The target is the ribonuclease P protein component from Brevibacillus.

Target sequence: MHRSHRLKKNEQFQEVFQRGSSAANKQFVLYTAKQEGPAAFRAGISVSKKIGNAVIRNRVKRLIREAVARLEKRIPQGLDLVIIARPGVEAMSLEAIEQSLLHVMKRAKVIKQAPVHNGRKG

Starting minibinder sequence: PSLEELFEEMIQALKNDPEFRALLKKVSSGKASFDEQAEMMLLVAEGFEKILSKVSDPKEIDKVEDLQEKSSWDVKKVAKLLNQ

Predicted structure:
């Protein structure tokens, strides 16, 4: 995930928690808030201490950043996101993390459902 | 149980959780890091999920999900509610 897409200040995080809406799945809780103007999206990543020690948490955070980077072009501008990883995520591959992030982002209506002309997705 | 009773149970469970109490103190004083704020909000989200696990009426599920989606859990509001 490019540095320009990172939440960096405690005030930015607080605004997302105070003003945002949430969605969750088994691996993540996602908070989203609209920015005042159309700027690049920003994301903050927190990994619960219940997941493991600092080595494990840093590896998970790095995988989540990579997954967000792979989804970057599908994420709308003008959003601030806070991604909170839940216990169980530490056992997942990058591909599984990416699919789970995509799933929770769709539940949050952050990512448009792709047009499914062949009806393969419900 | 009614939705009101389920929300009261959630509030009491959070108030009685030592981890939540410690996080809330830090957040209320303005001393919490991002990760501490996020951990507190994770506990709140888990509370909503517990309510949803006990509700089967589609209209009640919609109400709980609407509250979760529309509720920004402002840390100061949570502290105020728990201290009342």
């Amino acid at each position: 995930m490019h540095r320009s897409h990172r939440l960096k200040k405690n005030e930015q995080f607080q605004e997302v928690f105070q003003r945002g809406s949430s969605a969750a799945n088994k691996q993540f809780v996602l908070y989203t808030a609209k920015q005042e103007g159309p700027a690049a999206f920003r994301a903050g990543i927190s990994v619960s201490k219940k997941i493991g020690n600092a080595v494990i948490r840093n590896r998970v955070k790095r995988l989540i950043r990579e997954a967000v980077a792979r989804l970057e072009k599908r994420i709308p501008q003008g959003l601030d996101l806070v991604i909170i990883a839940r216990p169980g995520v530490e056992a997942m591959s990058l591909e599984a993390i990416e699919q789970s992030l995509l799933h929770v982002m769709k539940r949050a209506k952050v990512i448009k459902q792709a047009p499914v002309h062949n009806g393969r997705k419900g | 149980p009614s939705l009101e009773e389920l929300f009261e149970e959630m509030i009491q469970a959070l108030k009685n959780d030592p981890e939540f109490r410690a996080l809330l103190k830090k957040v209320s004083s303005g001393k919490a890091s991002f990760d501490e704020q996020a951990e507190m909000m994770l506990l709140v989200a888990e509370g909503f999920e517990k309510i949803l696990s006990k509700v089967s009426d589609p209209k009640e599920i919609d109400k709980v999900e609407d509250l979760q989606e529309k509720s920004s859990w402002d840390v100061k509001k949570v502290a105020k509610l728990l201290n009342q």

All structures and binding outcomes here come from computation, and none has been measured.

The first mutant is Asp35Asn/Gln37His, in binder helix 3, where Asp35 hydrogen-bonds to target Ser46 and Gln37 rests against target Phe17. In silico, its affinity is on par with that of the starting sequence, which remains the working design. Asn35 keeps the hydrogen bond, and His37 lies against target Gln14 as well as Phe17. The bond to Ser46 apparently does not need a charged partner.

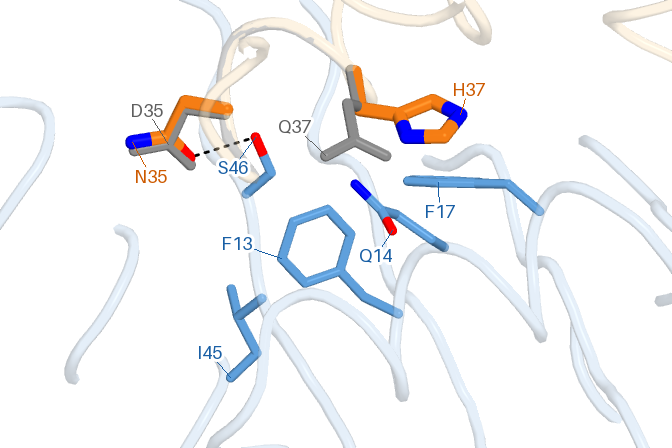
Asp35Asn/Gln37His near target Gln14, Phe17 and Ser46, with old side chains in gray, new ones in orange and target residues in blue. Dashes in these pictures mark polar contacts in a single prediction; the text follows the consensus of the predictions, so the two can differ.

Asp35Glu/Glu46Met/Trp73Lys changes the partner of target Ser46 along with binder Glu46 and Trp73, which only graze target Arg86 and Phe17, respectively. Predicted target engagement is reduced relative to the working design, and the mutant is set aside. Its placement on the target is too uncertain for contacts to be read, and no single replacement can be blamed.

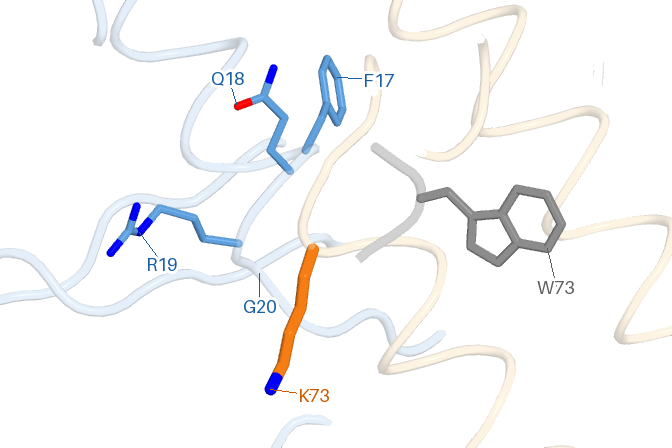
Trp73Lys, laid onto the earlier design's pose, near target Phe17, Gln18, Arg19 and Gly20.

In Glu39Asn/Glu69His, the outgoing Glu39 touches and hydrogen-bonds to target Ser48, while Glu69 in helix 4 brushes target Ser21 and Ser22. The predicted strength of binding persists, and the working design stays. Asn39 has no lasting contact, but His69 meets target Ser21 and Ala108, with a backbone hydrogen bond to the former. Binder Glu65 gains a salt bridge to target Arg107, and binder Phe34 leaves target Phe17. Gains and losses may cancel.

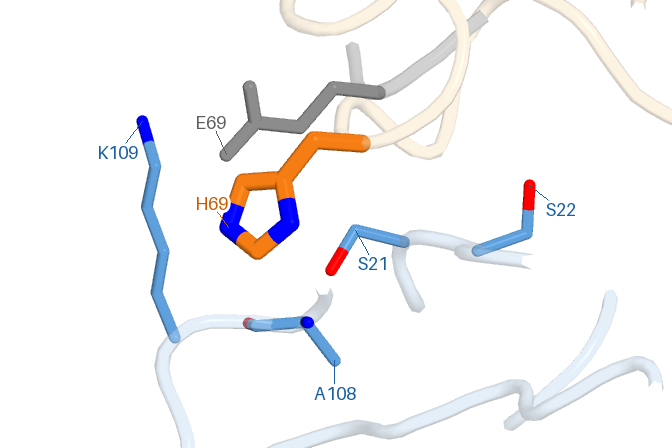
Glu69His beside target Ser21, Ser22, Ala108 and Lys109.

Glu39Ser/Leu42Ile shortens the partner of target Ser48 and reshapes the leucine lying against target Ile84 and Arg86. Computed affinity declines relative to the working design, so neither replacement is kept. No reliable bound arrangement emerges. Serine may be too short, or the β-branched isoleucine may suit the helix less well, but both ideas are conjecture.

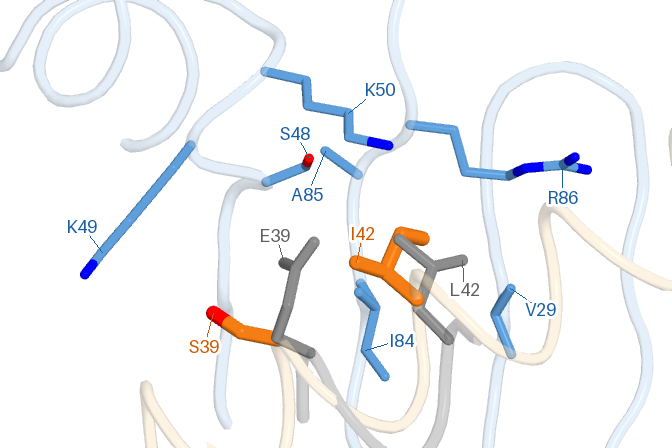
Glu39Ser/Leu42Ile with target Val29, Ser48, Lys50, Ile84 and Arg86.

Glu65Tyr/Glu69Ala replaces two acids in binder helix 4. Glu65 has no stable partner, and Glu69 only skims target Ser21 and Ser22. Modelled engagement improves, and this mutant becomes the working design. Tyr65 lies against target Arg107, and Ala69 makes a backbone hydrogen bond to Ser21. An aromatic ring plausibly suits arginine's flat guanidinium group, and alanine may let the helix approach the target strand, though this mutant cannot separate the effects.

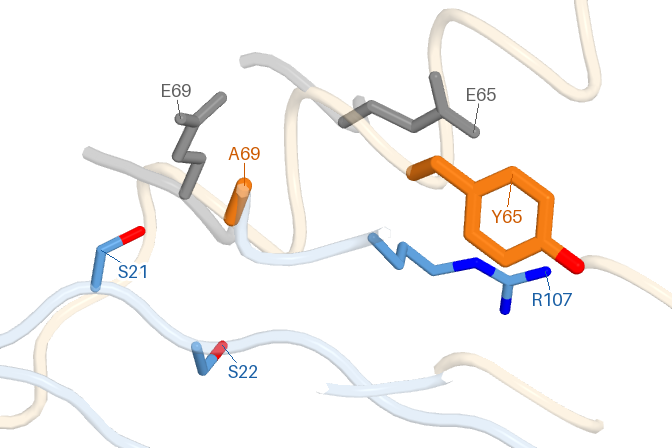
Glu65Tyr/Glu69Ala opposite target Ser21, Ser22 and Arg107.

Glu49Asp trims a methylene from the helix 3 acid that forms a salt bridge with target Arg86. The predicted strength of binding grows, and Asp49 is carried forward. The same salt bridge is present, so the contacts alone do not explain the gain. A shorter side chain may give up less freedom on pairing.

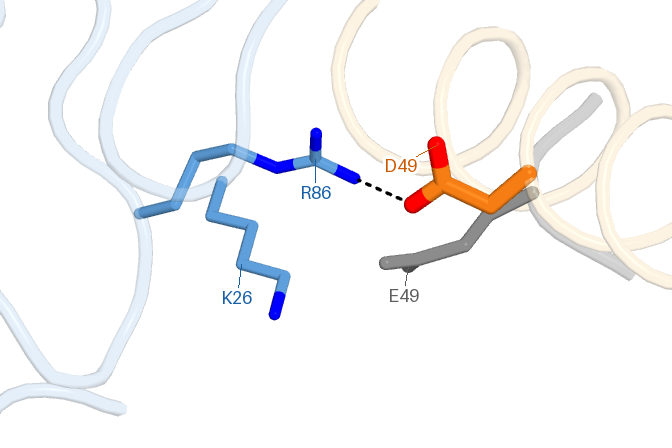
Glu49Asp with target Lys26 and Arg86.

Met41Tyr puts a ring where the binder's methionine nestles against target Phe17 and Tyr31. In silico, affinity is level with the working design, which keeps Met41. Tyr41 meets the same aromatic residues, suggesting that this patch accepts either a flexible nonpolar chain or a ring.

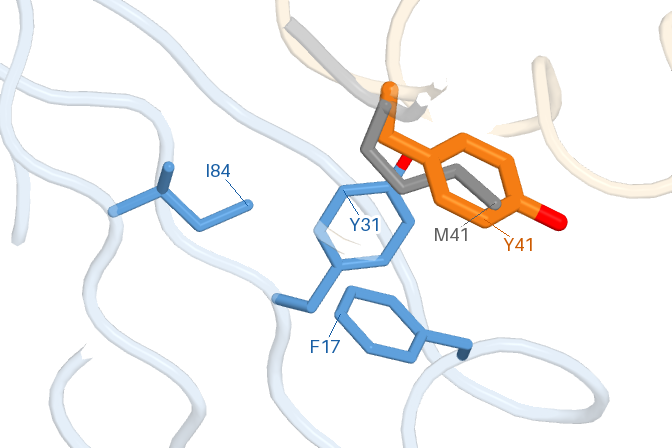
Met41Tyr among target Phe17, Tyr31 and Ile84.

Val75Met lengthens a residue in binder helix 5 that has no consistent contact with the target. Predicted engagement is comparable to that of the working design, and Val75 stays. Met75 just reaches target Gln18, probably too lightly to matter.

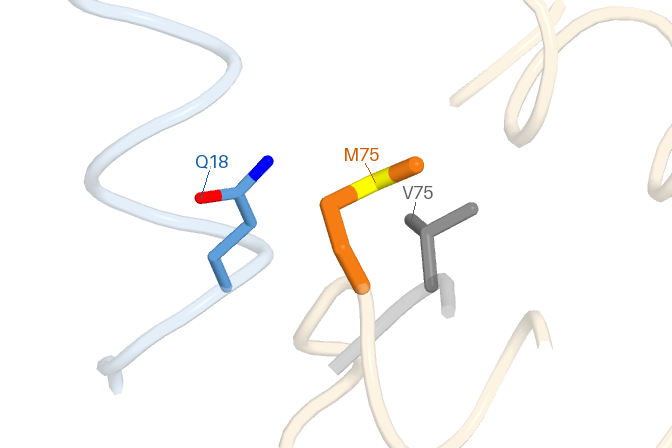
Val75Met near target Gln18.

Met41Tyr/Ala45Met/Asp49Glu runs along one face of binder helix 3. Met41 sits against target Phe17 and Tyr31, Ala45 grazes target Val29 and Arg86, and Asp49 pairs with that arginine. The computed strength of binding shrinks sharply, and the mutant is dropped. Tyr41 and Glu49 keep their predecessors' partners, and Met45 presses on target Ala24 and Val29. However, binder Glu19 loses its salt bridge to target Lys50, and binder Ala69 its bond to target Ser21. Tyr41 alone is neutral and Glu49 undoes an earlier gain, so added bulk at 45, perhaps together with the tyrosine, may deepen the loss by shifting the binder.

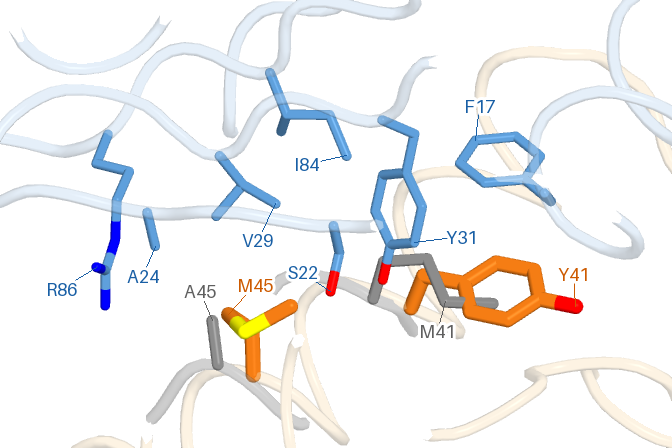
Met41Tyr and Ala45Met with target Phe17, Ala24, Val29 and Tyr31.

Leu42Lys replaces a binder leucine that now rests on target Val29 and Ile84. In silico, affinity falls far below that of the working design, and Leu42 is retained. Lys42 still touches Ile84 but brings its positive charge close to target Lys50. Repulsion and poorer cover of the nonpolar patch are the likely costs.

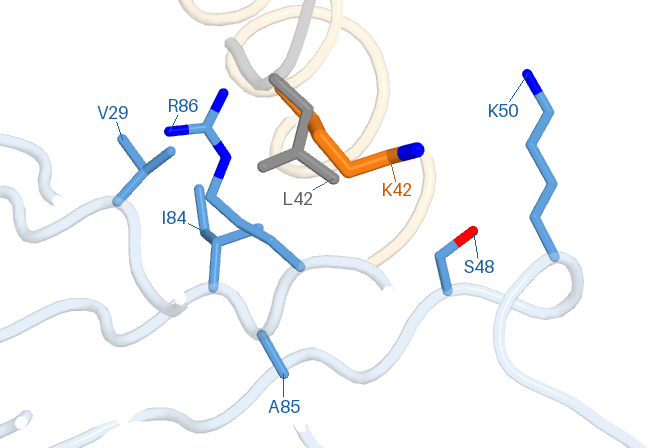
Leu42Lys amid target Val29, Lys50, Ile84 and Arg86.

In Leu43Trp/Gln68Ser/Ala69Ser, the outgoing Leu43 brushes target Lys50, while Gln68 and Ala69 make backbone hydrogen bonds to target Ser22 and Ser21, respectively. Modelled engagement is reduced, and the working design stands. Trp43 finds no lasting partner, Ser68 keeps its bond, and Ser69 only grazes the target serines. Binder Met41 gains contact with target Ile84, but binder Glu19 loses its bridge to Lys50. The lost polar links may explain the decline, though no replacement is isolated.

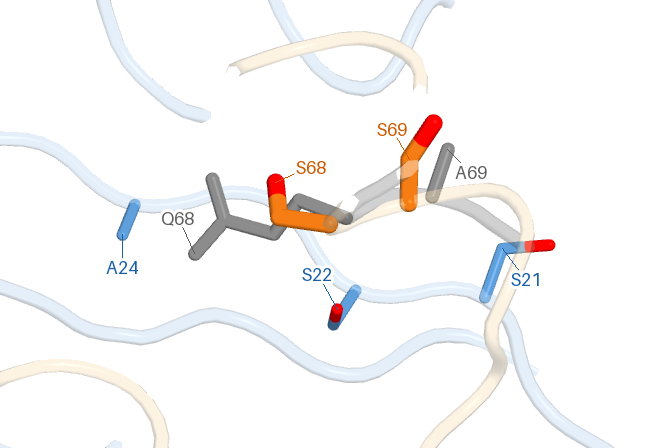
Gln68Ser and Ala69Ser beside target Ser21, Ser22 and Ala24.

Tyr65Glu restores the starting acid where the binder's ring lies against target Arg107. The predicted strength of binding shrinks, so Tyr65 stays. Despite its complementary charge, Glu65 hardly meets the arginine, and binder Ala69 loses its bond to target Ser21. The tyrosine therefore seems to contribute in its own right, perhaps also by steadying helix 4 against the strand.

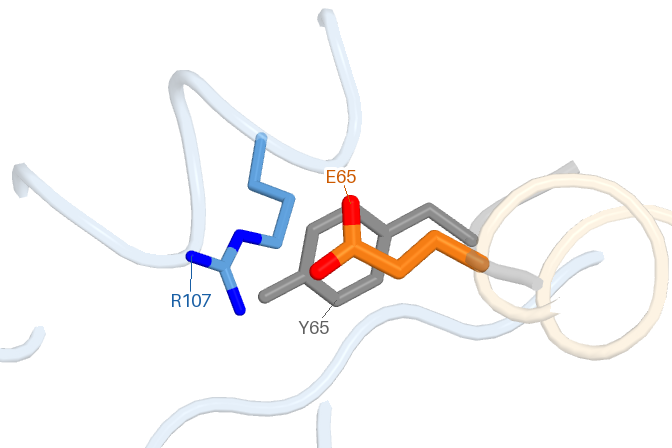
Tyr65Glu next to target Arg107.

Glu39Asn/Gln68Thr alters binder Glu39, which now bridges to target Lys50 besides hydrogen-bonding to target Ser48, and binder Gln68, with its backbone bond to target Ser22. Computed affinity declines steeply relative to the working design, and the pair is discarded. Thr68 keeps the bond, whereas Asn39 only skims Ser48. The lost salt bridge is a plausible cause, since Asn39 is tolerated alongside His69 in the starting background, which lacks that bridge. A cost from β-branched threonine in the helix is also possible.

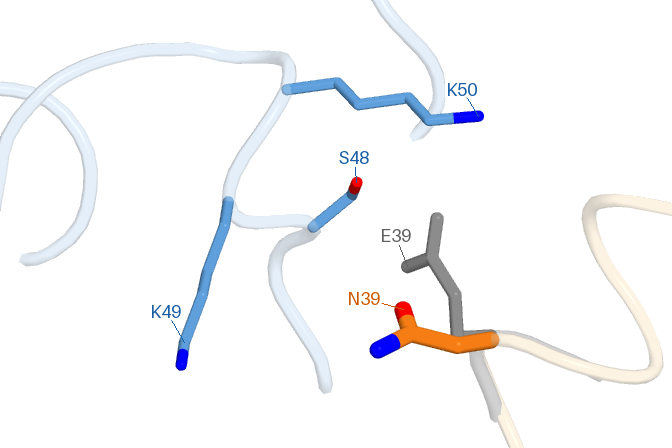
Glu39Asn by target Ser48, Lys49 and Lys50.

Gln37Glu/Asp66Glu/Asp74Val spans binder helices 3, 4 and 5. Gln37 leans on target Phe17, Asp66 has no regular partner, and Asp74 lightly touches target Gln18. Predicted engagement improves, and all three replacements enter the working design. Glu37 still leans on Phe17, while Glu66 and Val74 make no sustained contact, so the contacts leave the gain unexplained.

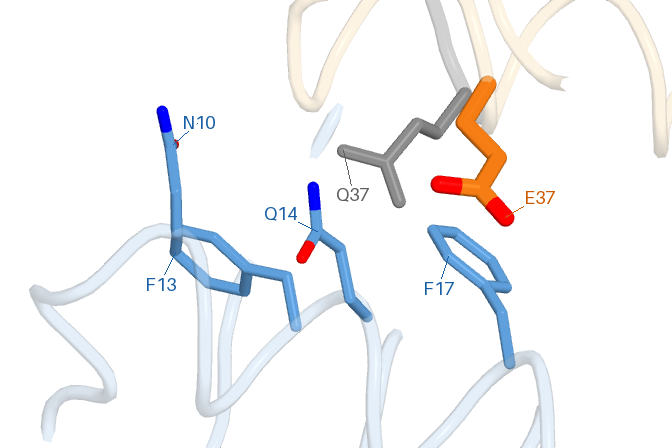
Gln37Glu with target Asn10, Phe13, Gln14 and Phe17.

Asp49Phe swaps the binder acid paired with target Arg86 for an aromatic ring. The modelled strength of binding shrinks greatly, and Asp49 remains. Phe49 lies against target Ala24, Asn25 and Arg86. Binder Leu42 shifts from target Val29 to Arg86, binder Ala45 settles on Val29, and binder Glu46 takes up a salt bridge with Arg86, while binder Ala69 loses its bond to target Ser21. The new contacts apparently cannot make up for that bond and the original charge pair.

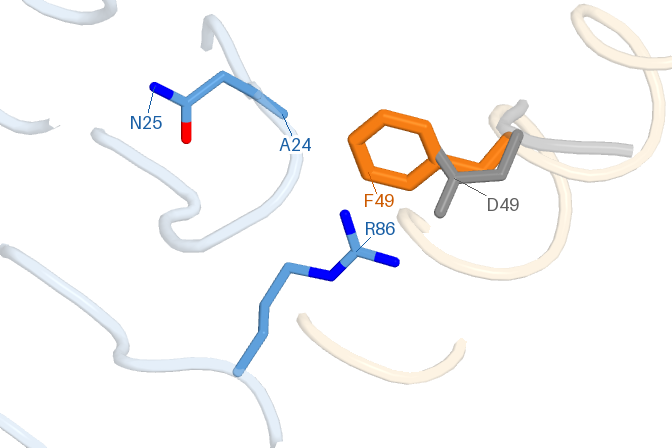
Asp49Phe near target Ala24, Asn25 and Arg86.

Ala38Thr/Met41Pro changes the middle of binder helix 3, where Ala38 sits on target Ile84 and Met41 on target Phe17 and Tyr31. In silico, affinity declines relative to the working design, and the mutant is not kept. Thr38 adds contact with target Phe13 and a hydrogen bond to target Ser46, and Pro41 adds Ile84 to the methionine's partners. Binder Glu37 moves from Phe17 to target Phe13 and Gln14, and binder Phe34 loses target Phe17 and Ile45. Proline may distort the helix and unseat Phe34, although threonine could share the blame.

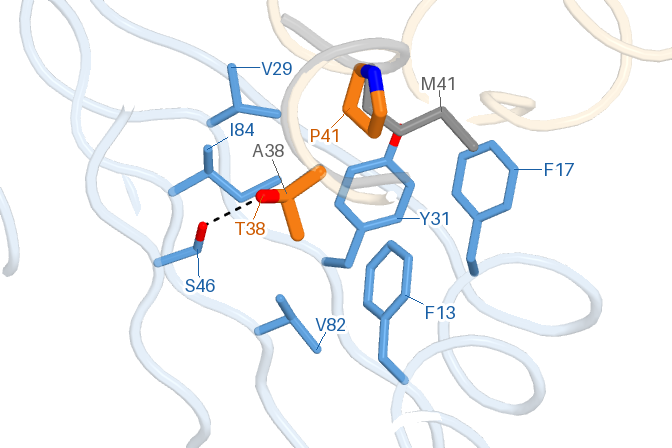
Ala38Thr/Met41Pro among target Phe13, Phe17, Tyr31, Ser46 and Ile84.

The best design overall carries Gln37Glu/Glu49Asp/Glu65Tyr/Asp66Glu/Glu69Ala/Asp74Val. It is predicted to bind far better than the start, and its interface is modelled with confidence.

Final sequence: PSLEELFEEMIQALKNDPEFRALLKKVSSGKASFDEEAEMMLLVAEGFDKILSKVSDPKEIDKVYELQAKSSWVVKKVAKLLNQ

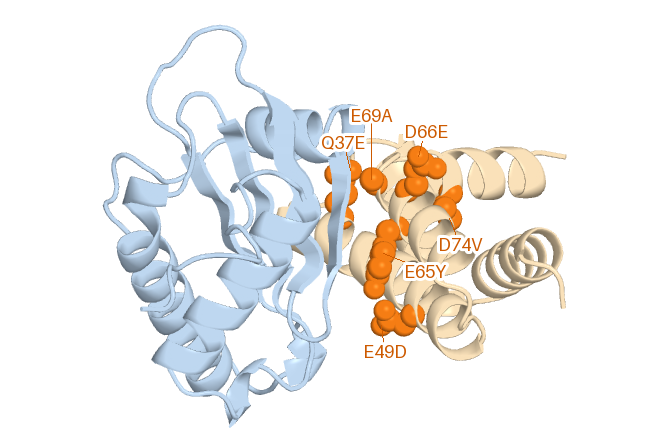
The whole final complex, with the target in pale blue, the binder in pale orange and side chains that differ from the start as orange spheres.

The predictions favor a binder whose helix 3 lays nonpolar side chains across the target's sheet and neighboring helix. Binder Phe34, never replaced here, covers target Phe13, Phe17, Gly44, Ile45, Ser46 and Val82. Binder Ala38 meets target Ile84, and binder Leu42 meets target Val29 and Ile84. At binder position 41, methionine or tyrosine serves against target Phe17 and Tyr31.

Around this core, the models favor acids facing the target's basic loop residues: Glu19 and Glu39 toward target Lys50, and aspartate in preference to glutamate at 49 toward target Arg86. Binder position 35 can hydrogen-bond to target Ser46 as either aspartate or asparagine. In helix 4, they favor Tyr65 against target Arg107, with backbone hydrogen bonds linking Gln68 and Ala69 to target Ser22 and Ser21. Binder Glu37, Glu66 and Val74 are supported only as a set.

The predictions argue most directly against lysine at binder position 42, phenylalanine at 49 and glutamate at 65. Less certainly, since the replacements come in combination, they also discourage bulk at 45, proline at 41 and loss of the acid at 39 once it pairs with target Lys50.